The target is the HTH-type transcriptional regulator EthR, from Pseudomonadota.

Target sequence: MTSSSLSRMPRKDALQNRAHILDVAGRAIGESGVDVSMDAIAKLAGVGSATLYRHFPTRDALLVALLAPHHERLHRDKAAIEAAGGDSGRMLERWIDALGDWMRAYDGLPEPLRAGWSVTASPFKSTCDGIIESTEGFLRAAQRDGFARPTASATDIFLGSLAVAWASGRSAARTDTRDRLRDLLRNGWSANEAEAAGGSGTAGEHHPAQTGDR

Starting minibinder: MSREEKAYKTLKEVAKELGIDEETFLKIADKFLKLYKDKGFNPFQVLIGIALYAMEQEKAKKSS

A model of the two together, with the target as the first chain:
Amino acid sequence: MTSSSLSRMPRKDALQNRAHILDVAGRAIGESGVDVSMDAIAKLAGVGSATLYRHFPTRDALLVALLAPHHERLHRDKAAIEAAGGDSGRMLERWIDALGDWMRAYDGLPEPLRAGWSVTASPFKSTCDGIIESTEGFLRAAQRDGFARPTASATDIFLGSLAVAWASGRSAARTDTRDRLRDLLRNGWSANEAEAAGGSGTAGEHHPAQTGDR
Amino acid sequence: MSREEKAYKTLKEVAKELGIDEETFLKIADKFLKLYKDKGFNPFQVLIGIALYAMEQEKAKKSS
Repeated sequence: MTSSSLSRMPRKDALQNRAHILDVAGRAIGESGVDVSMDAIAKLAGVGSATLYRHFPTRDALLVALLAPHHERLHRDKAAIEAAGGDSGRMLERWIDALGDWMRAYDGLPEPLRAGWSVTASPFKSTCDGIIESTEGFLRAAQRDGFARPTASATDIFLGSLAVAWASGRSAARTDTRDRLRDLLRNGWSANEAEAAGGSGTAGEHHPAQTGDR
Repeated sequence: MSREEKAYKTLKEVAKELGIDEETFLKIADKFLKLYKDKGFNPFQVLIGIALYAMEQEKAKKSS
């Protein structure tokens, strides 16, 4: 039996409005990116601005709500990485890839994330704190095992991932530029001959063999 | 070529592809390299700096 909180749920028409607004906003933002105005969303949803702001006091609150299914996927990705195991450097790398996919859920998303990730009043603060905490966990394991630079920080990885996601969403970005940005991200945290503490930090893991063509 | 030299070359190429002029890139890179001289070079910091600069420039254009 659920608690009395179910008896305090919004009225059915209010729940239908919230779900309808999210559905409309998800399509509009999916098509045109995060810069779609709140007024445009209200018009597309057929609701007054007051109704929209009652459900979503700010654009960032709406974006956090739109991200909820993507955040649930990110939680599943974290659990899958942990369950699969393997060396902690590979686990960190897979986590950073999953984080980057999350940051690209909507075109333009990295900008409001960057603006709000460290602001106490931001709707993004709690979500970003949790993601940074998860990143710290993977990073510390990789540092203990010698796969990650001791000077790397979870905040830098988070912000570097935002930088890569932002650049990937711009029309000037080229296909090989995205691969090069991923390599830069990896190079920023990965231990190598210059950063290795007690020998090779890449023991057992090497770049794929260079092709001999040329 | 050192890890730092390879990272710097890649960062310069990326900045150009993002529409950041070379003079602006050099100012950002020089500022971050000076800030991290005693801590060692970290390509994350320069990449973050480039992206933050570009985002702030777009934000400034939207403000009257």

Every structure and outcome here is a computer prediction about the interface, and none is a laboratory measurement.

## Variant 1: p.Val14Leu

Val14, in the binder's first helix, rests against the target's Leu181. Is predicted binding worse or better with p.Val14Leu?

Result: Neither; it is essentially unchanged. The longer leucine keeps Leu181 and also reaches the target's Ala167, while binder Glu17, Pro43 and Leu47 pick up contacts of their own. There seems to be room for an extra carbon, but no reward for it. The starting sequence remains the working design, the best so far and the basis for the next change.

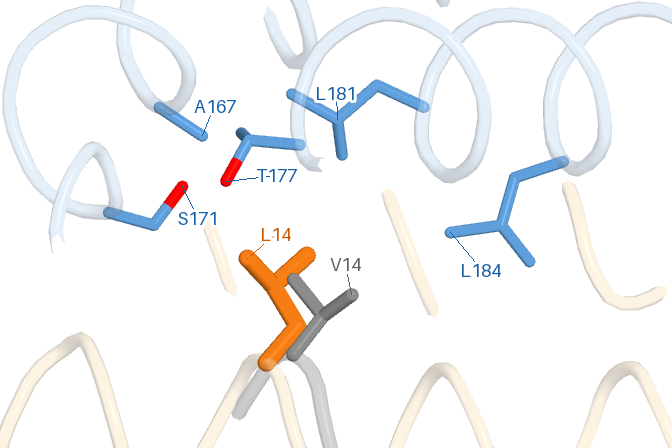
The p.Val14Leu change, with the old side chain in gray, the new one in orange, and target residues including Ala167 and Leu181 in blue. These views use one predicted model apiece and draw its polar contacts as dashes; the description keeps to bonds found in a majority of the models.

## Variant 2: p.Tyr8Phe

Binder Tyr8, also in helix 1, has no consistent contact with EthR. Is p.Tyr8Phe predicted to make a stronger binder than the working design, or a weaker one?

Result: Neither; the two are expected to bind about equally. Phenylalanine also stays clear of the target, although binder Leu47 gains a contact with target Leu184. The missing hydroxyl probably has no job at the interface. Tyr8 stays.

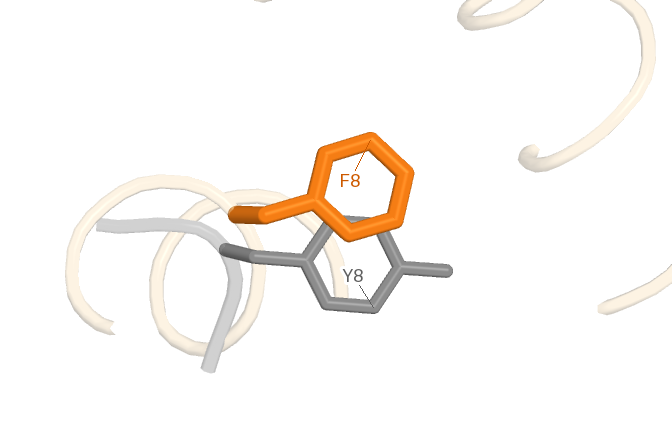
The p.Tyr8Phe change, with no target residue near enough to show.

## Variant 3: p.Arg3Lys

Early in helix 1, binder Arg3 hydrogen bonds to target Asn187 and Asn192 and to the backbone at Asn187 and Ser190. It also sits near the target's like-charged Arg149. What is the predicted effect of p.Arg3Lys on binding?

Result: None. Lysine gives up those hydrogen bonds and forms a salt bridge with target Glu195. The exchange may be an even one, or this end of the helix may contribute little. The working design keeps Arg3.

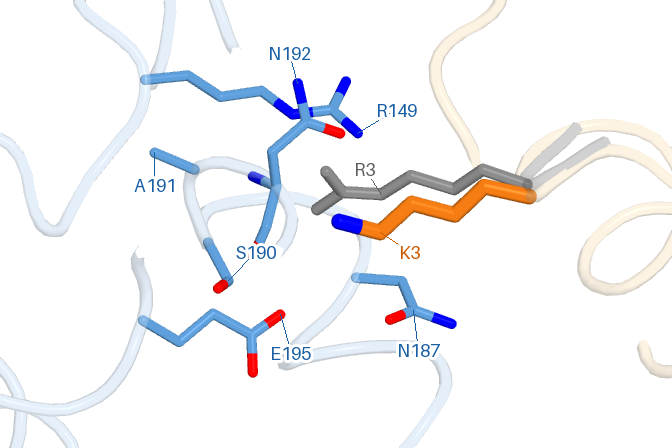
The p.Arg3Lys change beside target Arg149, Asn187, Ser190, Asn192 and Glu195.

## Variant 4: p.Leu18Asn

Leu18, in binder helix 1, lies against the target's Trp166 and Ala167. Would p.Leu18Asn be a gain or a loss for predicted binding?

Result: A large loss. The binder can no longer be placed reliably on the target, so its new contacts are unknown. Asparagine is close to leucine in size, but its polar amide is probably a poor partner for an aromatic ring and a methyl group. The change is dropped.

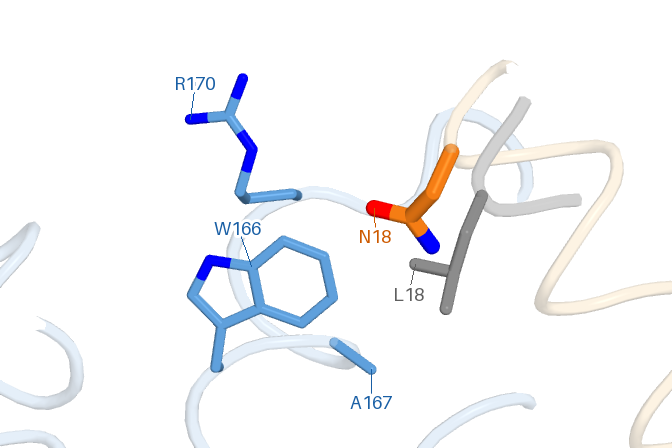
The p.Leu18Asn change with target Trp166, Ala167 and Arg170.

## Variant 5: p.Val14Ile

Back at binder Val14, which touches target Leu181, isoleucine adds a carbon while keeping valine's branch near the backbone. Is modelled binding worse or better with p.Val14Ile?

Result: Neither; it stays about level. Ile14 touches target Arg180 as well as Leu181, and binder Phe44 loses touch with target Trp189. As with leucine, a slightly larger hydrophobic side chain seems to do the same job as valine, which stays.

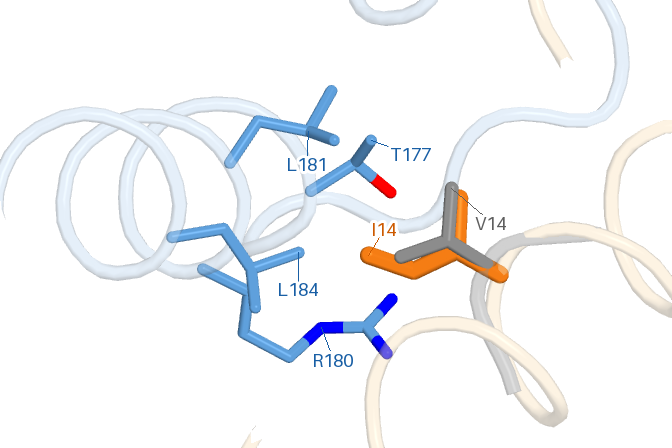
The p.Val14Ile change among target Thr177, Arg180, Leu181 and Leu184.

## Variant 6: p.Pro43Leu

Pro43 opens the binder's third helix and touches Gly188 in a target loop. Should we expect a stronger or a weaker binder from p.Pro43Leu?

Result: Neither; predicted binding is comparable. Leucine finds no lasting contact with the target, and binder Arg3 stops resting against target Asn187. This suggests that proline's contact with Gly188 is worth little. The change is not carried forward.

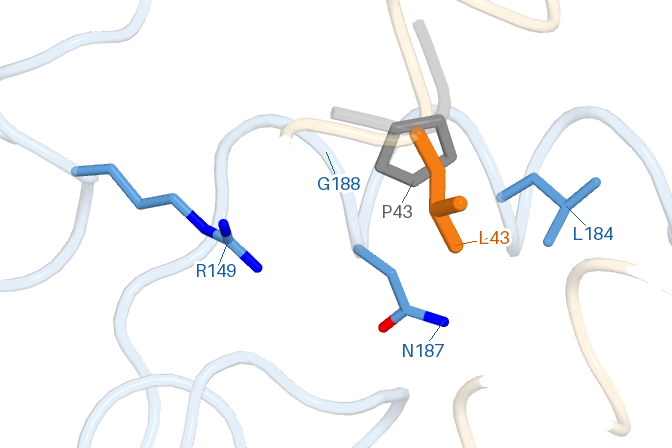
The p.Pro43Leu change near target Arg149, Leu184, Asn187 and Gly188.

## Variant 7: p.Glu56Lys

Glu56, in binder helix 3, only grazes the target's Arg114, and p.Glu56Lys reverses its charge. What verdict describes the computed effect on binding?

Result: None. Lys56 has no regular target partner. Elsewhere, target Leu184 gains contact with binder Leu47 and loses it with binder Thr10. Position 56 is probably too peripheral for its charge to matter much, and it remains glutamate.

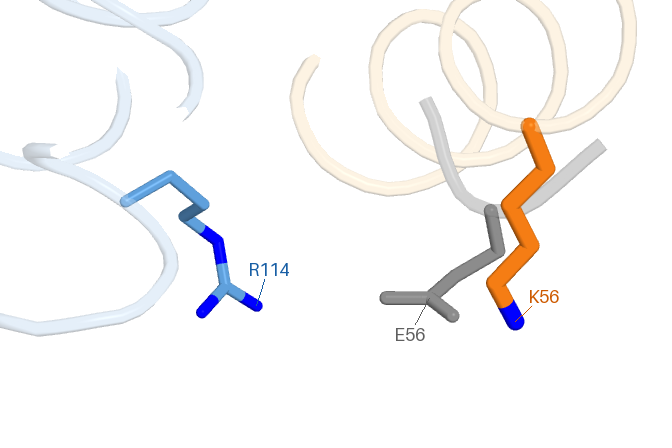
The p.Glu56Lys change and target Arg114.

## Variant 8: p.Val14Gly

Glycine at binder position 14 removes the side chain that meets target Leu181. Would p.Val14Gly be a predicted gain or loss for binding?

Result: A large loss. The prediction settles on no trustworthy arrangement of the complex, so there are no contacts to interpret. Glycine probably leaves a gap that valine, leucine and isoleucine can all fill, and its flexibility may also loosen helix 1. Val14 is retained.

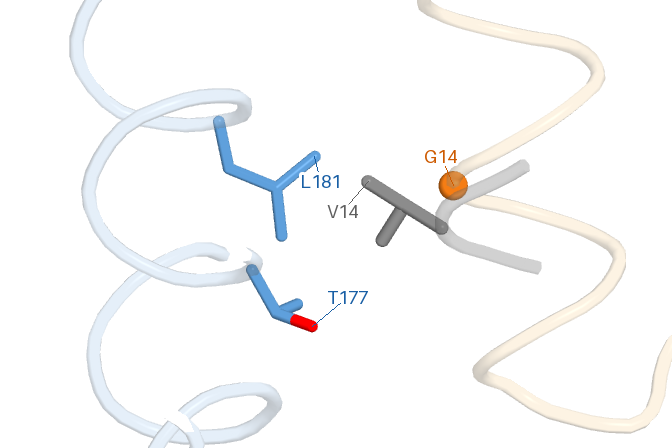
The p.Val14Gly change with target Thr177 and Leu181.

## Variant 9: p.Leu52Tyr

Binder Leu52, in helix 3, leans on the target's Arg114. Is binding predicted to be worse or better with p.Leu52Tyr?

Result: Better. Tyrosine keeps the same partner, while binder Pro43 gains a contact with target Asn187 and binder Leu47 loses one with target Ala163. An aromatic ring may suit arginine's flat, positively charged end better than leucine does, though the contacts alone do not establish this. Tyr52 joins the working design.

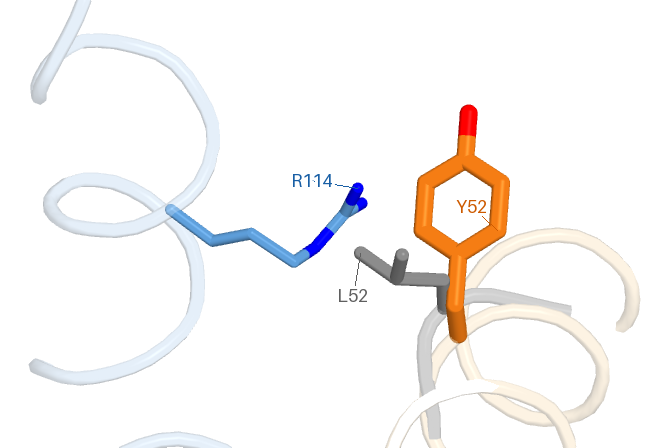
The p.Leu52Tyr change next to target Arg114.

## Variant 10: p.Glu58Val

Farther along helix 3, binder Glu58 forms a salt bridge with target Arg170. Is the p.Glu58Val variant modelled as a stronger binder than the working design, or a weaker one?

Result: A weaker one. Valine still touches Arg170 but cannot pair with its charge, and binder Leu18 loses its own contact with that arginine. The likely lesson is that nonpolar contact does not replace the ion pair here. Glu58 stays.

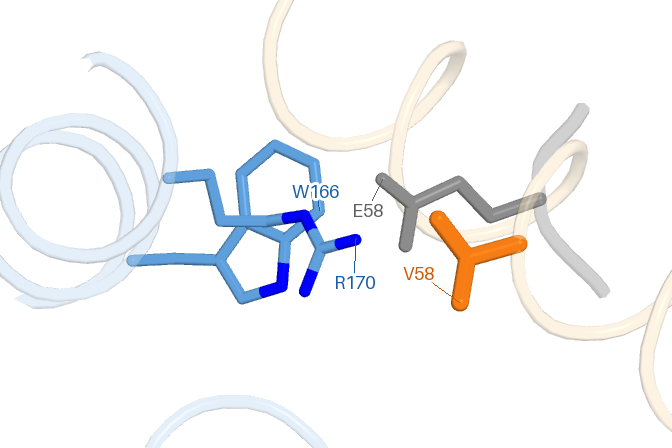
The p.Glu58Val change beside target Trp166 and Arg170.

## Variant 11: p.Phe44Leu

Near the start of helix 3, binder Phe44 nestles among target Asp156, Ile157, Gly160, Leu185 and Gly188. What does p.Phe44Leu mean for predicted binding?

Result: Improvement. Leucine keeps all of those neighbors except Gly160, and binder Ile48 now reaches target Asp156. A smaller, more adaptable hydrophobic side chain may let the helix sit more comfortably than the rigid ring does. The working design now carries Leu44 along with Tyr52.

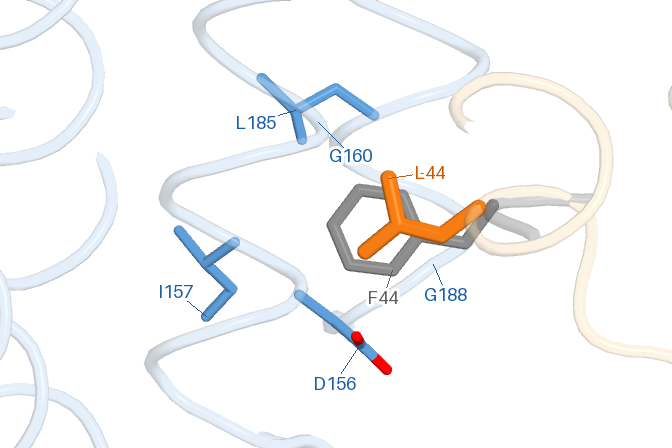
The p.Phe44Leu change among target Asp156, Ile157, Gly160, Leu185 and Gly188.

## Variant 12: p.Pro43Glu

In the working design, binder Pro43 touches target Asn187 and Gly188. Would p.Pro43Glu be a gain or a loss for computed binding?

Result: A loss. Glutamate keeps both contacts and even adds a salt bridge to target Arg149, but binder Arg3 loses a hydrogen bond to Asn187. Since leucine is tolerated here in an earlier variant, the trouble more likely comes from adding a charge than from removing proline. Drawing a carboxylate away from water can cost more than a salt bridge repays. Pro43 is kept.

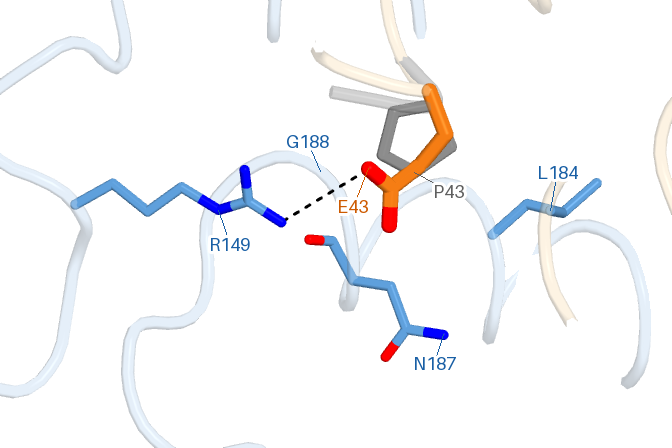
The p.Pro43Glu change with target Arg149, Leu184, Asn187 and Gly188.

## Variant 13: p.Ala29Val

Ala29 sits in the binder's second helix and makes no sustained contact with EthR. Is predicted binding worse or better with p.Ala29Val?

Result: Neither; it is much the same. Valine does not engage the target either, although binder Arg3 gains a hydrogen bond to target Asn192. The binder apparently absorbs a little extra bulk at this spot away from the interface. Ala29 remains.

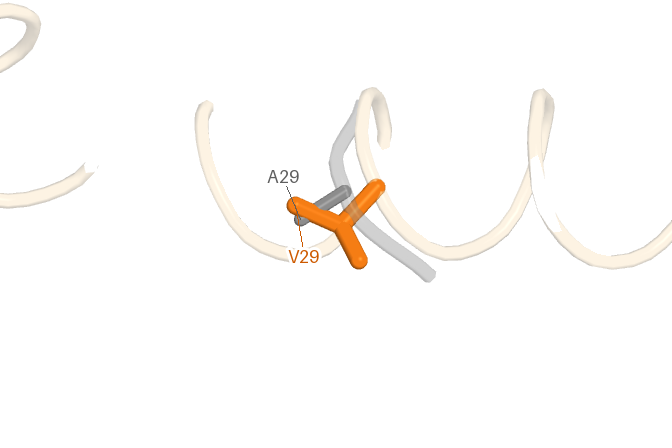
The p.Ala29Val change, with no target residue within drawing range.

## Variant 14: p.Leu47Ala

Binder Leu47, in helix 3, presses against target Leu184. Does p.Leu47Ala give a stronger or a weaker binder in the prediction?

Result: A far weaker one. Alanine only brushes target Ala163 and Leu184. Binder Glu17 gains a contact with target Arg174, and binder Tyr52 a hydrogen bond to the backbone of target Leu159, but these do not make up the difference. Trimming leucine to a methyl group probably hollows out the hydrophobic center of the interface. Leu47 stays.

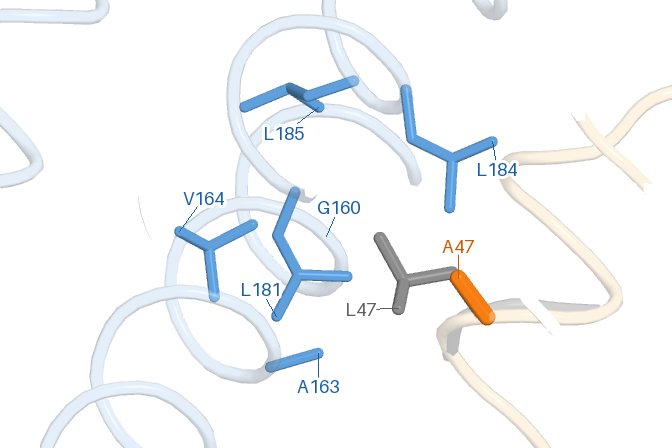
The p.Leu47Ala change amid target residues including Ala163, Val164, Leu181 and Leu184.

## Variant 15: p.Ala54Ile

The small side chain of binder Ala54, in helix 3, lies against target Trp166. Which verdict sums up the expected effect of p.Ala54Ile on binding?

Result: Decline, and a steep one. Isoleucine still touches Trp166, and binder Leu47 and Ala51 gain contacts with target Leu181 and Trp166 respectively, so the contacts do not explain the drop. Perhaps the bulky, branched side chain crowds the tryptophan where alanine allows a close fit. The change is discarded.

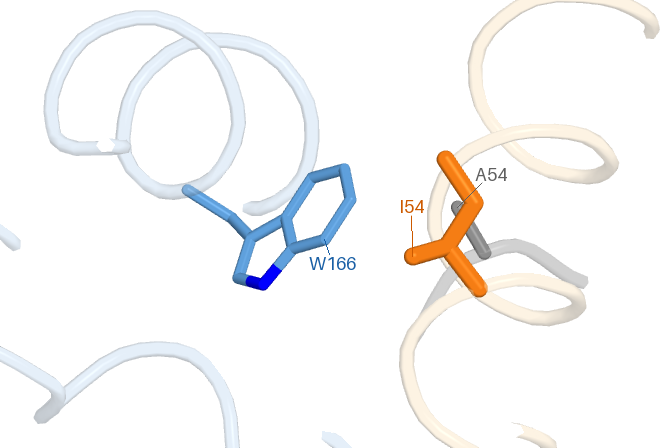
The p.Ala54Ile change against target Trp166.

## Variant 16: p.Leu18Asp

Binder Leu18 still rests on target Trp166 and Ala167, and aspartate would put a negative charge in its place. Would p.Leu18Asp be a gain or a loss for modelled binding?

Result: A large loss. Aspartate leaves both partners and instead meets target Arg170 in a salt bridge. With asparagine also faring badly, the likely explanation is that this position needs to cover a hydrophobic patch, and an ion pair is no substitute. Leu18 is retained.

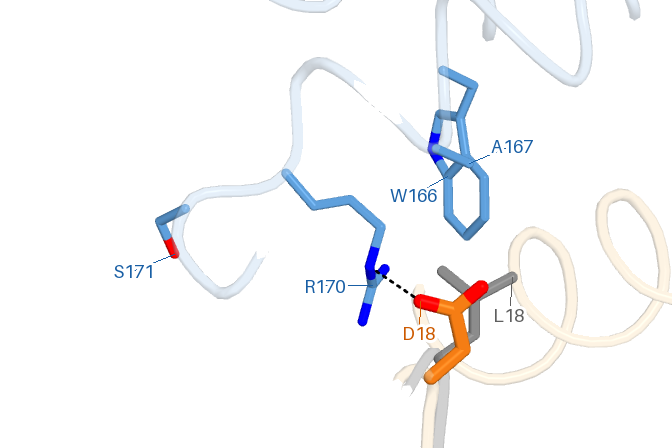
The p.Leu18Asp change near target Trp166, Ala167, Arg170 and Ser171.

## Variant 17: p.Gln45Tyr

Binder Gln45, early in helix 3, touches target Asp156 and hydrogen bonds to it. Is predicted binding worse or better with p.Gln45Tyr?

Result: Better. Tyrosine preserves both interactions. Elsewhere, binder Glu4 forms a salt bridge with target Arg149, binder Glu17 touches target Arg174, and binder Lys39 hydrogen bonds to the backbone of target Thr151. Binder Pro43 and Leu47 lose contact with target Asn187 and Leu184 respectively. The ring may offer a firmer hydrogen bond donor, or the benefit may come from a small shift of the whole binder. Tyr45 is adopted.

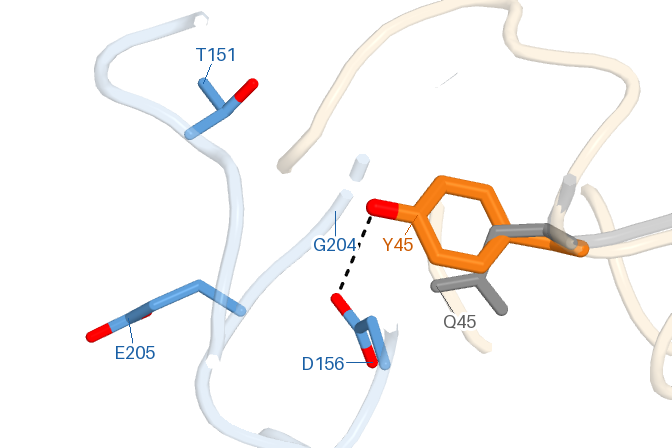
The p.Gln45Tyr change with target residues including Thr151 and Asp156.

## What EthR wants from a binder

The best design overall combines p.Phe44Leu, p.Gln45Tyr and p.Leu52Tyr, all in helix 3. It is predicted to bind far better than the starting design, and its interface is modelled with confidence.

Final sequence: MSREEKAYKTLKEVAKELGIDEETFLKIADKFLKLYKDKGFNPLYVLIGIAYYAMEQEKAKKSS

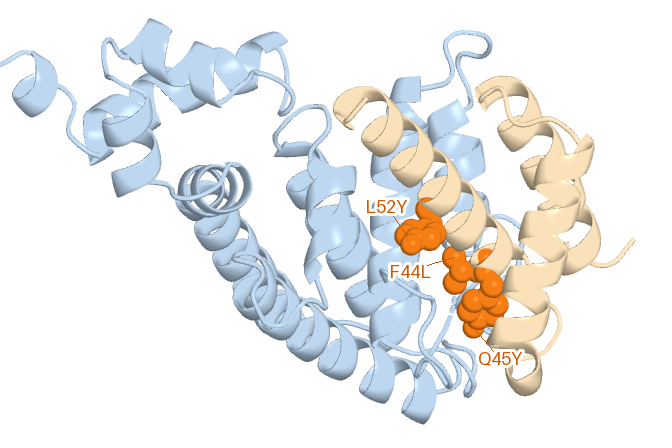
The final complex, with the target in pale blue, the binder in pale orange, and the side chains that differ from the start as orange spheres.

The predictions favor a hydrophobic core to the interface, shared between binder helices 1 and 3. Binder position 14 needs a nonpolar side chain against target Leu181, with valine, leucine and isoleucine serving about equally. Leucine is favored at binder position 18, beside target Trp166, and at position 47, near target Ala163 and Leu184. Fit appears to count for more than bulk: leucine does better than phenylalanine at binder position 44, and alanine far better than isoleucine at 54.

Around that core, the predictions favor suitable partners for the target's charged residues: binder Tyr45 for Asp156, Tyr52 for Arg114, and Glu58 for Arg170. The changes tried at binder positions 3, 8, 29 and 56 make little difference.

On the binder, the predictions argue against polar or charged residues at 18, stripping back the side chain at 14 or 47, adding bulk at 54, removing the acid at 58, and introducing one at 43. A new salt bridge is not enough to recommend a change, since both Asp18 and Glu43 form one and both are predicted to weaken binding.